Q: What surface of the target does the binder cover?

A: A patch of loops and helices on a bacterial CoA-binding domain-containing protein, where hydrophobic side chains lie among charged ones. The structures and outcomes here are all computed, so each verdict reflects a predicted interface and no measured affinity.

Q: The target sequence is: MLDSKTAIEWIKKHKKVAIVGLSPKDDRPSYHVGQFLMAQGFEVTPIHPAHAEILGRPAKASLAQLAPGEIDWLDLFLNPSRLMDLLPEITRLKPGMVWCQLGVVDEEFNRKVEALGVLLVSDRCPKIEWRS

The binder, an 85-residue minibinder, starts as: QRRLDVEVASRRLREFKEQFGFIGESTEEIINIFQQSSSQEEFKRRAKKEFGKSSDQFDDFLDMVYNMFKRILRAQEERRRRQQQ

The predicted pose of the binder on its target:
Amino acid sequence: MLDSKTAIEWIKKHKKVAIVGLSPKDDRPSYHVGQFLMAQGFEVTPIHPAHAEILGRPAKASLAQLAPGEIDWLDLFLNPSRLMDLLPEITRLKPGMVWCQLGVVDEEFNRKVEALGVLLVSDRCPKIEWRS
Amino acid sequence: QRRLDVEVASRRLREFKEQFGFIGESTEEIINIFQQSSSQEEFKRRAKKEFGKSSDQFDDFLDMVYNMFKRILRAQEERRRRQQQ
């Protein structure tokens, strides 16, 4: 599992991020993090099954709507019980990094993502870690 | 009743509070409510009453915090079991 300082240095060089579970509600952590990353110059692609636009950005309904190479990394805001469901698309997309947000933890998922050679951060927030 | 590691819990709770933008809710009081509660439902009910909040946002926060505290307790139990081998 990648340490926070190295992960922050990596994402500063890889600005295309898909945020899975980006909420349209402006009082939710995923909305705040999405805003923060956009303010830092990230190209944010929201992934949400129920909304066509979030933070003024066109949304995709699922990871299946992304092509390999279209995004650099994934930022995951979803129930840990659903993480394993994403493995087929992560395997297909082979992003440079998967970042699981605070409270988004599944040990089997983490092992399987790392086994693909994909960088992994778990149970951390890039907005919080940015200031260190 | 097993006791939550207050230093670890406080540090983690401050991160969740920061992510949600909550400022005034005492970390010590949230931890105390958890330690006195026997279920997630009781924890949430007591916390909502204590802080006078019932929004969906606060509800989501309390779910995430409860699950985080349970993970801390689980890790503490695993360490204890390893020390007994």

That is the first parent, meaning the best design so far, from which each mutant is made and against which it is judged. In binder helix 1, E18 lies against target I128 and forms a salt bridge with R131, while F20 rests on target P29. Could E18->M + F20->L give a tighter predicted hold?

A: No, a far looser one, with no reliable bound structure. Methionine cannot form the salt bridge and leucine offers less surface than a ring; either could be responsible.

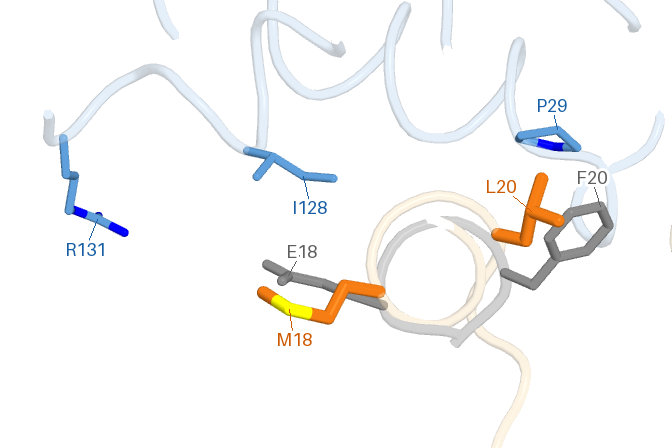
E18->M + F20->L near target P29, I128 and R131, with old side chains gray, new ones orange and target residues blue. Dashes in these pictures mark polar contacts in a single prediction; the discussion ignores those that don't recur across predictions.

Q: Binder Q57, in helix 4, touches target D27 and hydrogen-bonds to its backbone. Does Q57->E improve predicted binding?

A: No, it is much worse, and the binder's placement becomes uncertain. Glutamate lacks the amide's hydrogen-bond donor and probably repels D27.

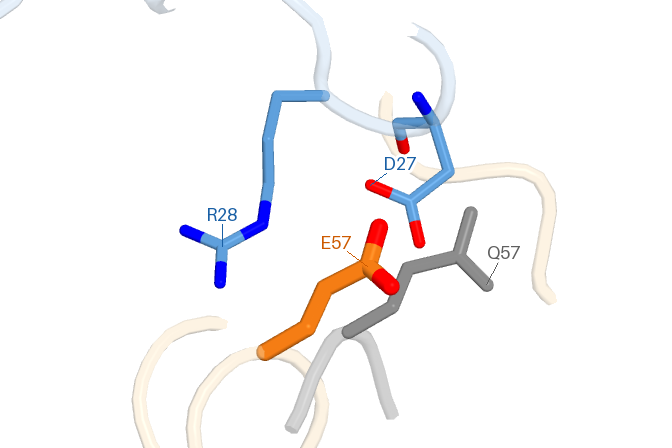
Q57->E beside target D27 and R28.

Q: Binder F16, in helix 1, covers target L102 and G103. Is F16->H + E18->S, which also replaces the partner of I128 and R131, predicted to be beneficial, detrimental or neutral?

A: Strongly detrimental, with no dependable pose. A more polar ring may suit L102 poorly, and serine cannot supply the salt bridge, but the effects are not separated.

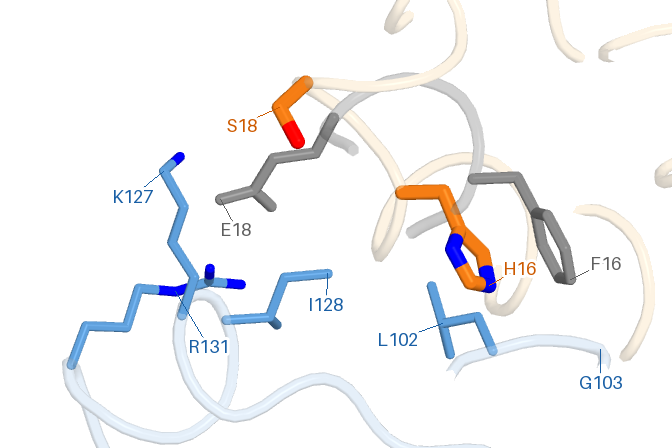
F16->H + E18->S laid onto the parent's pose, near target L102, G103, I128 and R131.

Q: Binder R71, in helix 4, only grazes target G103, V105 and D123. Could E18->D + R71->A, also shortening the acid at R131, tighten the modelled hold?

A: No, it loosens greatly, leaving no trustworthy pose. Both edits reduce reach, and alanine removes a positive charge near D123, which might matter despite the light contact.

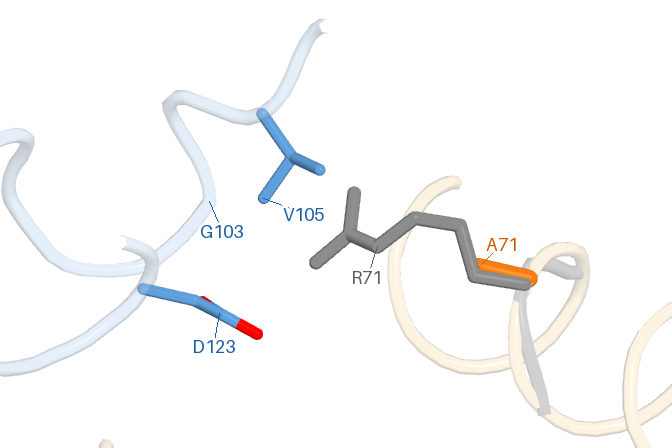
R71->A laid onto the parent's pose, near target G103, V105 and D123.

Q: Binder Q19, in helix 1, nestles against target P29, L102 and C125 and hydrogen-bonds to Q101. Does Q19->S + R71->Y, again replacing the arginine near D123, raise predicted binding?

A: No, it falls steeply, and no clear complex emerges. Serine may leave a gap, and tyrosine gives up the charge; either or both could be the cause.

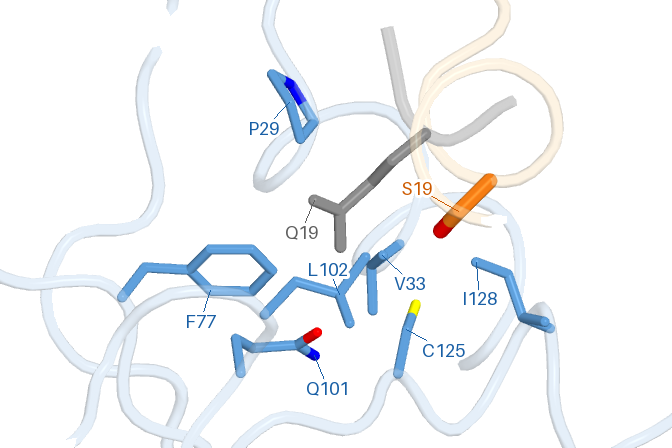
Q19->S laid onto the parent's pose, among target P29, Q101, L102 and C125.

Q: Which predicted label fits Q19->E alone, in that same recess by P29, L102 and C125?

A: Strongly detrimental, without a settled pose. Glutamate is nearly glutamine's shape, so the likely cost is burying a negative charge among nonpolar neighbors.

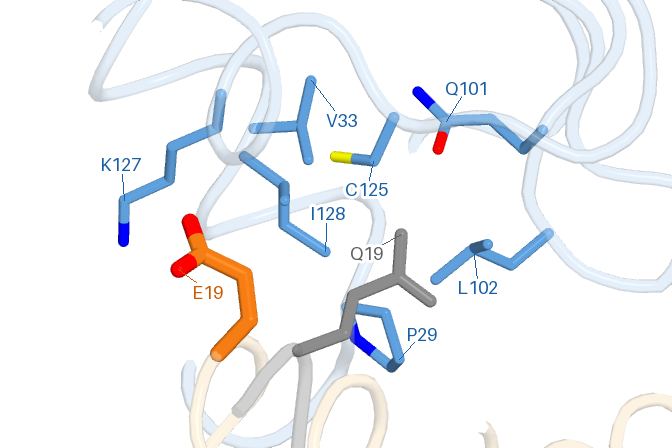
Q19->E among target P29, Q101, L102 and C125.

Q: Could E18->Y + Q19->W, putting aromatics at the I128 and R131 contact and in the recess, strengthen the predicted hold?

A: No, it is far weaker, and the docking is unresolved. Tryptophan may be too bulky, while tyrosine forfeits the salt bridge.

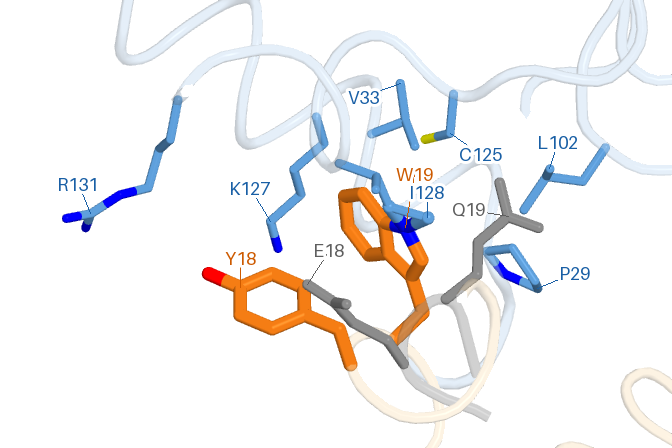
E18->Y + Q19->W near target P29, L102, C125, I128 and R131.

Q: Does E18->D by itself, against I128 and R131, help modelled binding?

A: No, it binds worse. Aspartate still pairs with R131 but loses I128, suggesting that glutamate's extra carbon provides useful packing. The drop is smaller than with R71->A included, so the binder's arginine seems to contribute too.

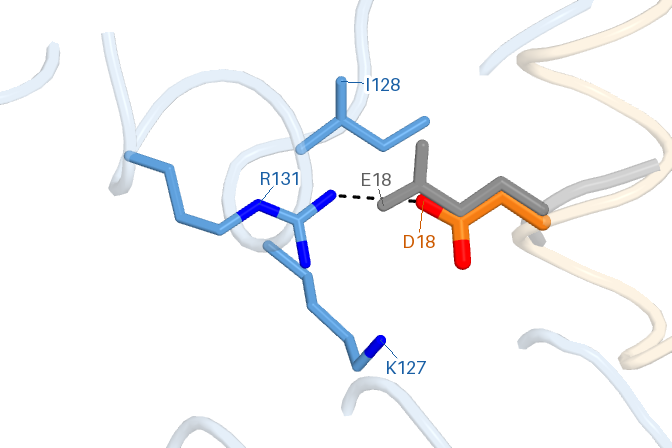
E18->D beside target I128 and R131.

Q: What is the predicted label for Q57->Y, replacing the amide bonded to D27's backbone?

A: Detrimental. Tyrosine leans on target R28 and loses D27. Binder E18 also leaves I128, and binder D60 loses its salt bridge to R28, so the ring may shift the whole binder.

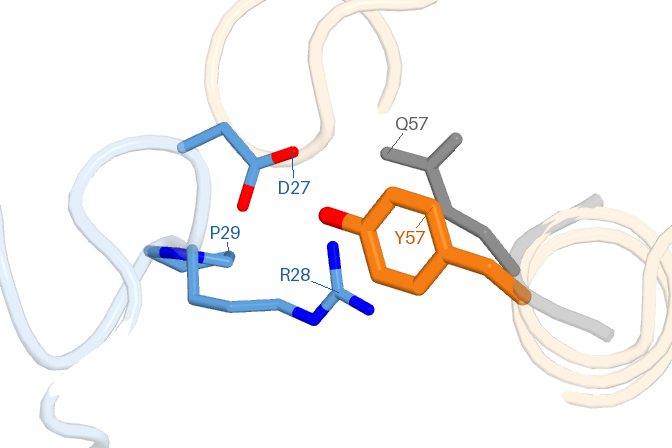
Q57->Y near target D27, R28 and P29, with the parent laid onto the mutant's pose.

Q: Binder E29, in helix 2, has no consistent target contact. Could E29->A tighten the predicted hold?

A: No, the hold stays similar. Alanine makes no lasting contact either, as expected away from the interface. The edit is not kept.

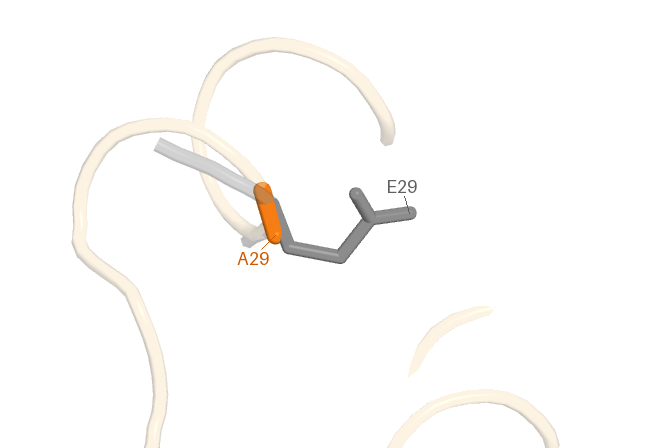
E29->A, with no target residue close enough to draw.

Q: Does E18->H + Q57->M, replacing the side chains that bond to R131 and D27, improve predicted binding?

A: No, it binds worse. Histidine still touches I128, and methionine lies along D27 and R28, but the salt bridge and backbone hydrogen bond are gone. Packing alone apparently cannot make up for losing both.

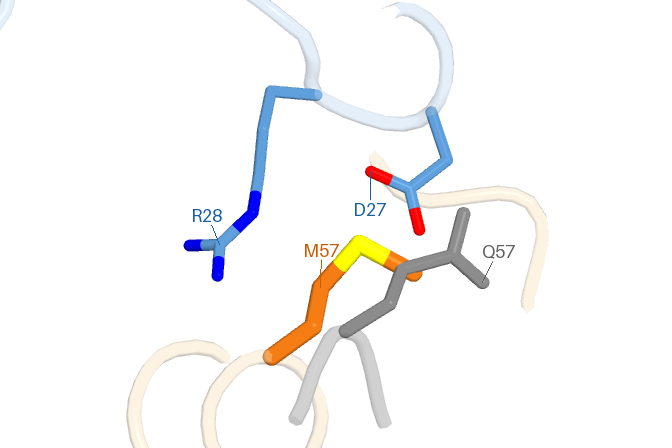
Q57->M beside target D27 and R28.

Q: Binder D56, in helix 4, just brushes target R28. What label is predicted for Q19->H + D56->E, which also changes the occupant of the recess?

A: Beneficial, and this mutant becomes the parent. H19 retains P29, L102 and C125 without the Q101 hydrogen bond. E56 forms salt bridges with target K25 and R28, and binder M64 now meets target G103. The acid's longer reach is a plausible reason, though neither edit is isolated.

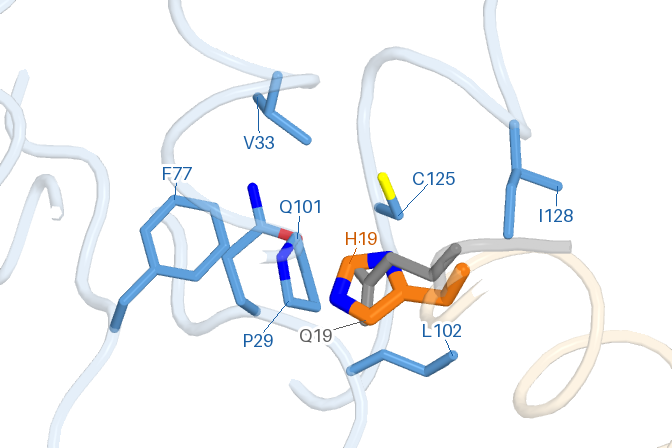
Q19->H among target P29, Q101, L102 and C125.

Q: In this parent, Q57 touches D27 and R28 and still bonds to D27's backbone. Could Q57->N give a tighter predicted hold?

A: Yes, a tighter hold, and it joins the other two edits in the new parent. Asparagine makes the same contacts, so they do not explain the gain. Perhaps a shorter amide has less flexibility to give up.

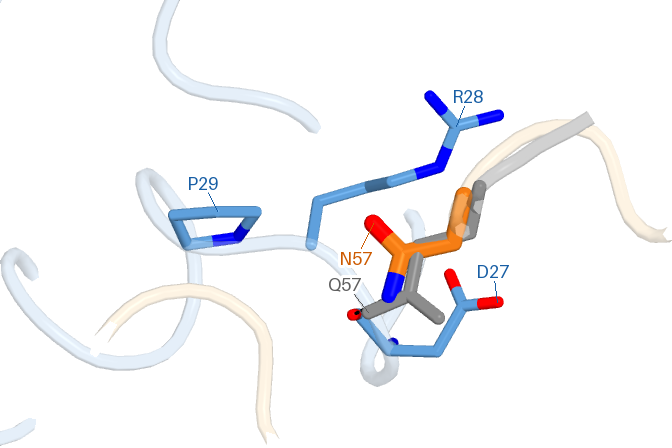
Q57->N beside target D27, R28 and P29.

Q: Binder E56 lies along R28 and pairs with both it and K25. Does E56->F increase predicted binding?

A: No, it declines. Phenylalanine keeps contact with R28 but loses both salt bridges, suggesting that charge matters here.

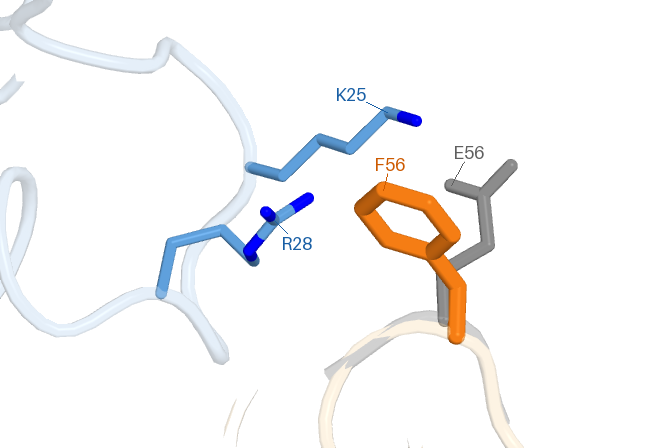
E56->F beside target K25 and R28.

Q: H19 sits against P29, L102 and C125. Which predicted label does H19->S get?

A: Detrimental. Serine only skims target P29, H32 and L102 and loses C125, so it is probably too small for the recess.

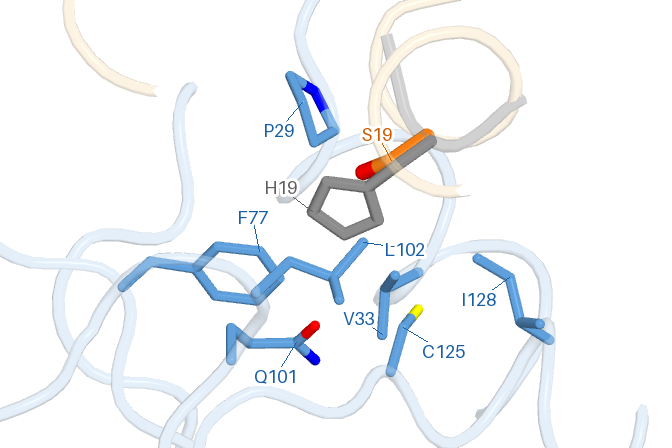
H19->S among target P29, L102 and C125.

Q: Binder R12, in helix 1, forms a salt bridge and a backbone hydrogen bond with target D123, though it is also near positive R124. R71 now pairs with D123 too and rests on V105. Could R12->Y + R71->N tighten the predicted hold?

A: No, it becomes far looser, with no credible pose. D123 is left without either positive partner, a likely cause, although each arginine's share is unknown.

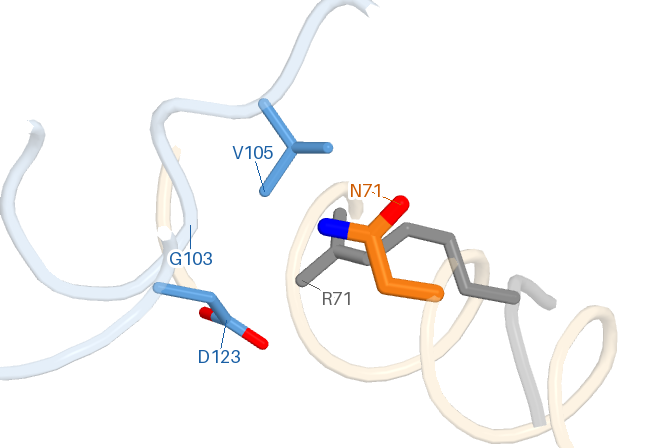
R71->N near target G103, V105 and D123.

Q: Which design is best overall?

A: The one carrying Q19->H + D56->E + Q57->N, predicted to bind far better than the start, with a confidently modelled interface. Its sequence is: QRRLDVEVASRRLREFKEHFGFIGESTEEIINIFQQSSSQEEFKRRAKKEFGKSSENFDDFLDMVYNMFKRILRAQEERRRRQQQ

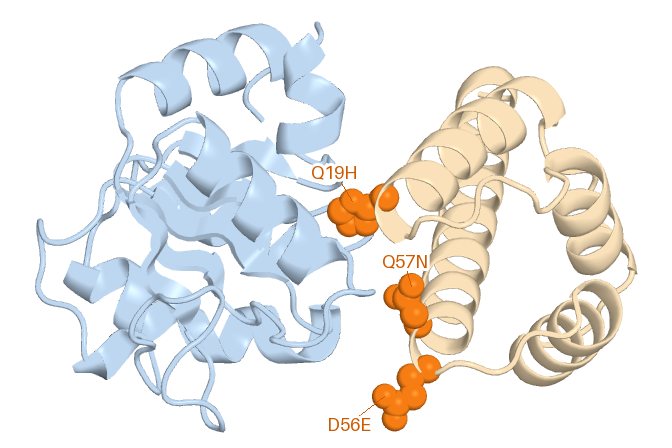
The final complex, with the target pale blue, the binder pale orange and side chains that differ from the start as orange spheres.

Q: What does this target want from a binder?

A: In helix 1, the predictions favor a medium-sized, uncharged side chain such as histidine at 19, against target P29, L102 and C125, and glutamate at 18, reaching both I128 and R131. In helix 4, they favor a short amide at 57 for the target's D27 backbone and glutamate at 56 for K25 and R28, with binder D60 also pairing with R28.

Binder F16 and F20 cover nonpolar spots, and R12 and R71 pair with target D123. These look worth keeping, although they are changed only alongside other edits.

The predictions argue against acids at 19 or 57, serine at 19, a shorter acid at 18, and aromatic rings at 56 or 57.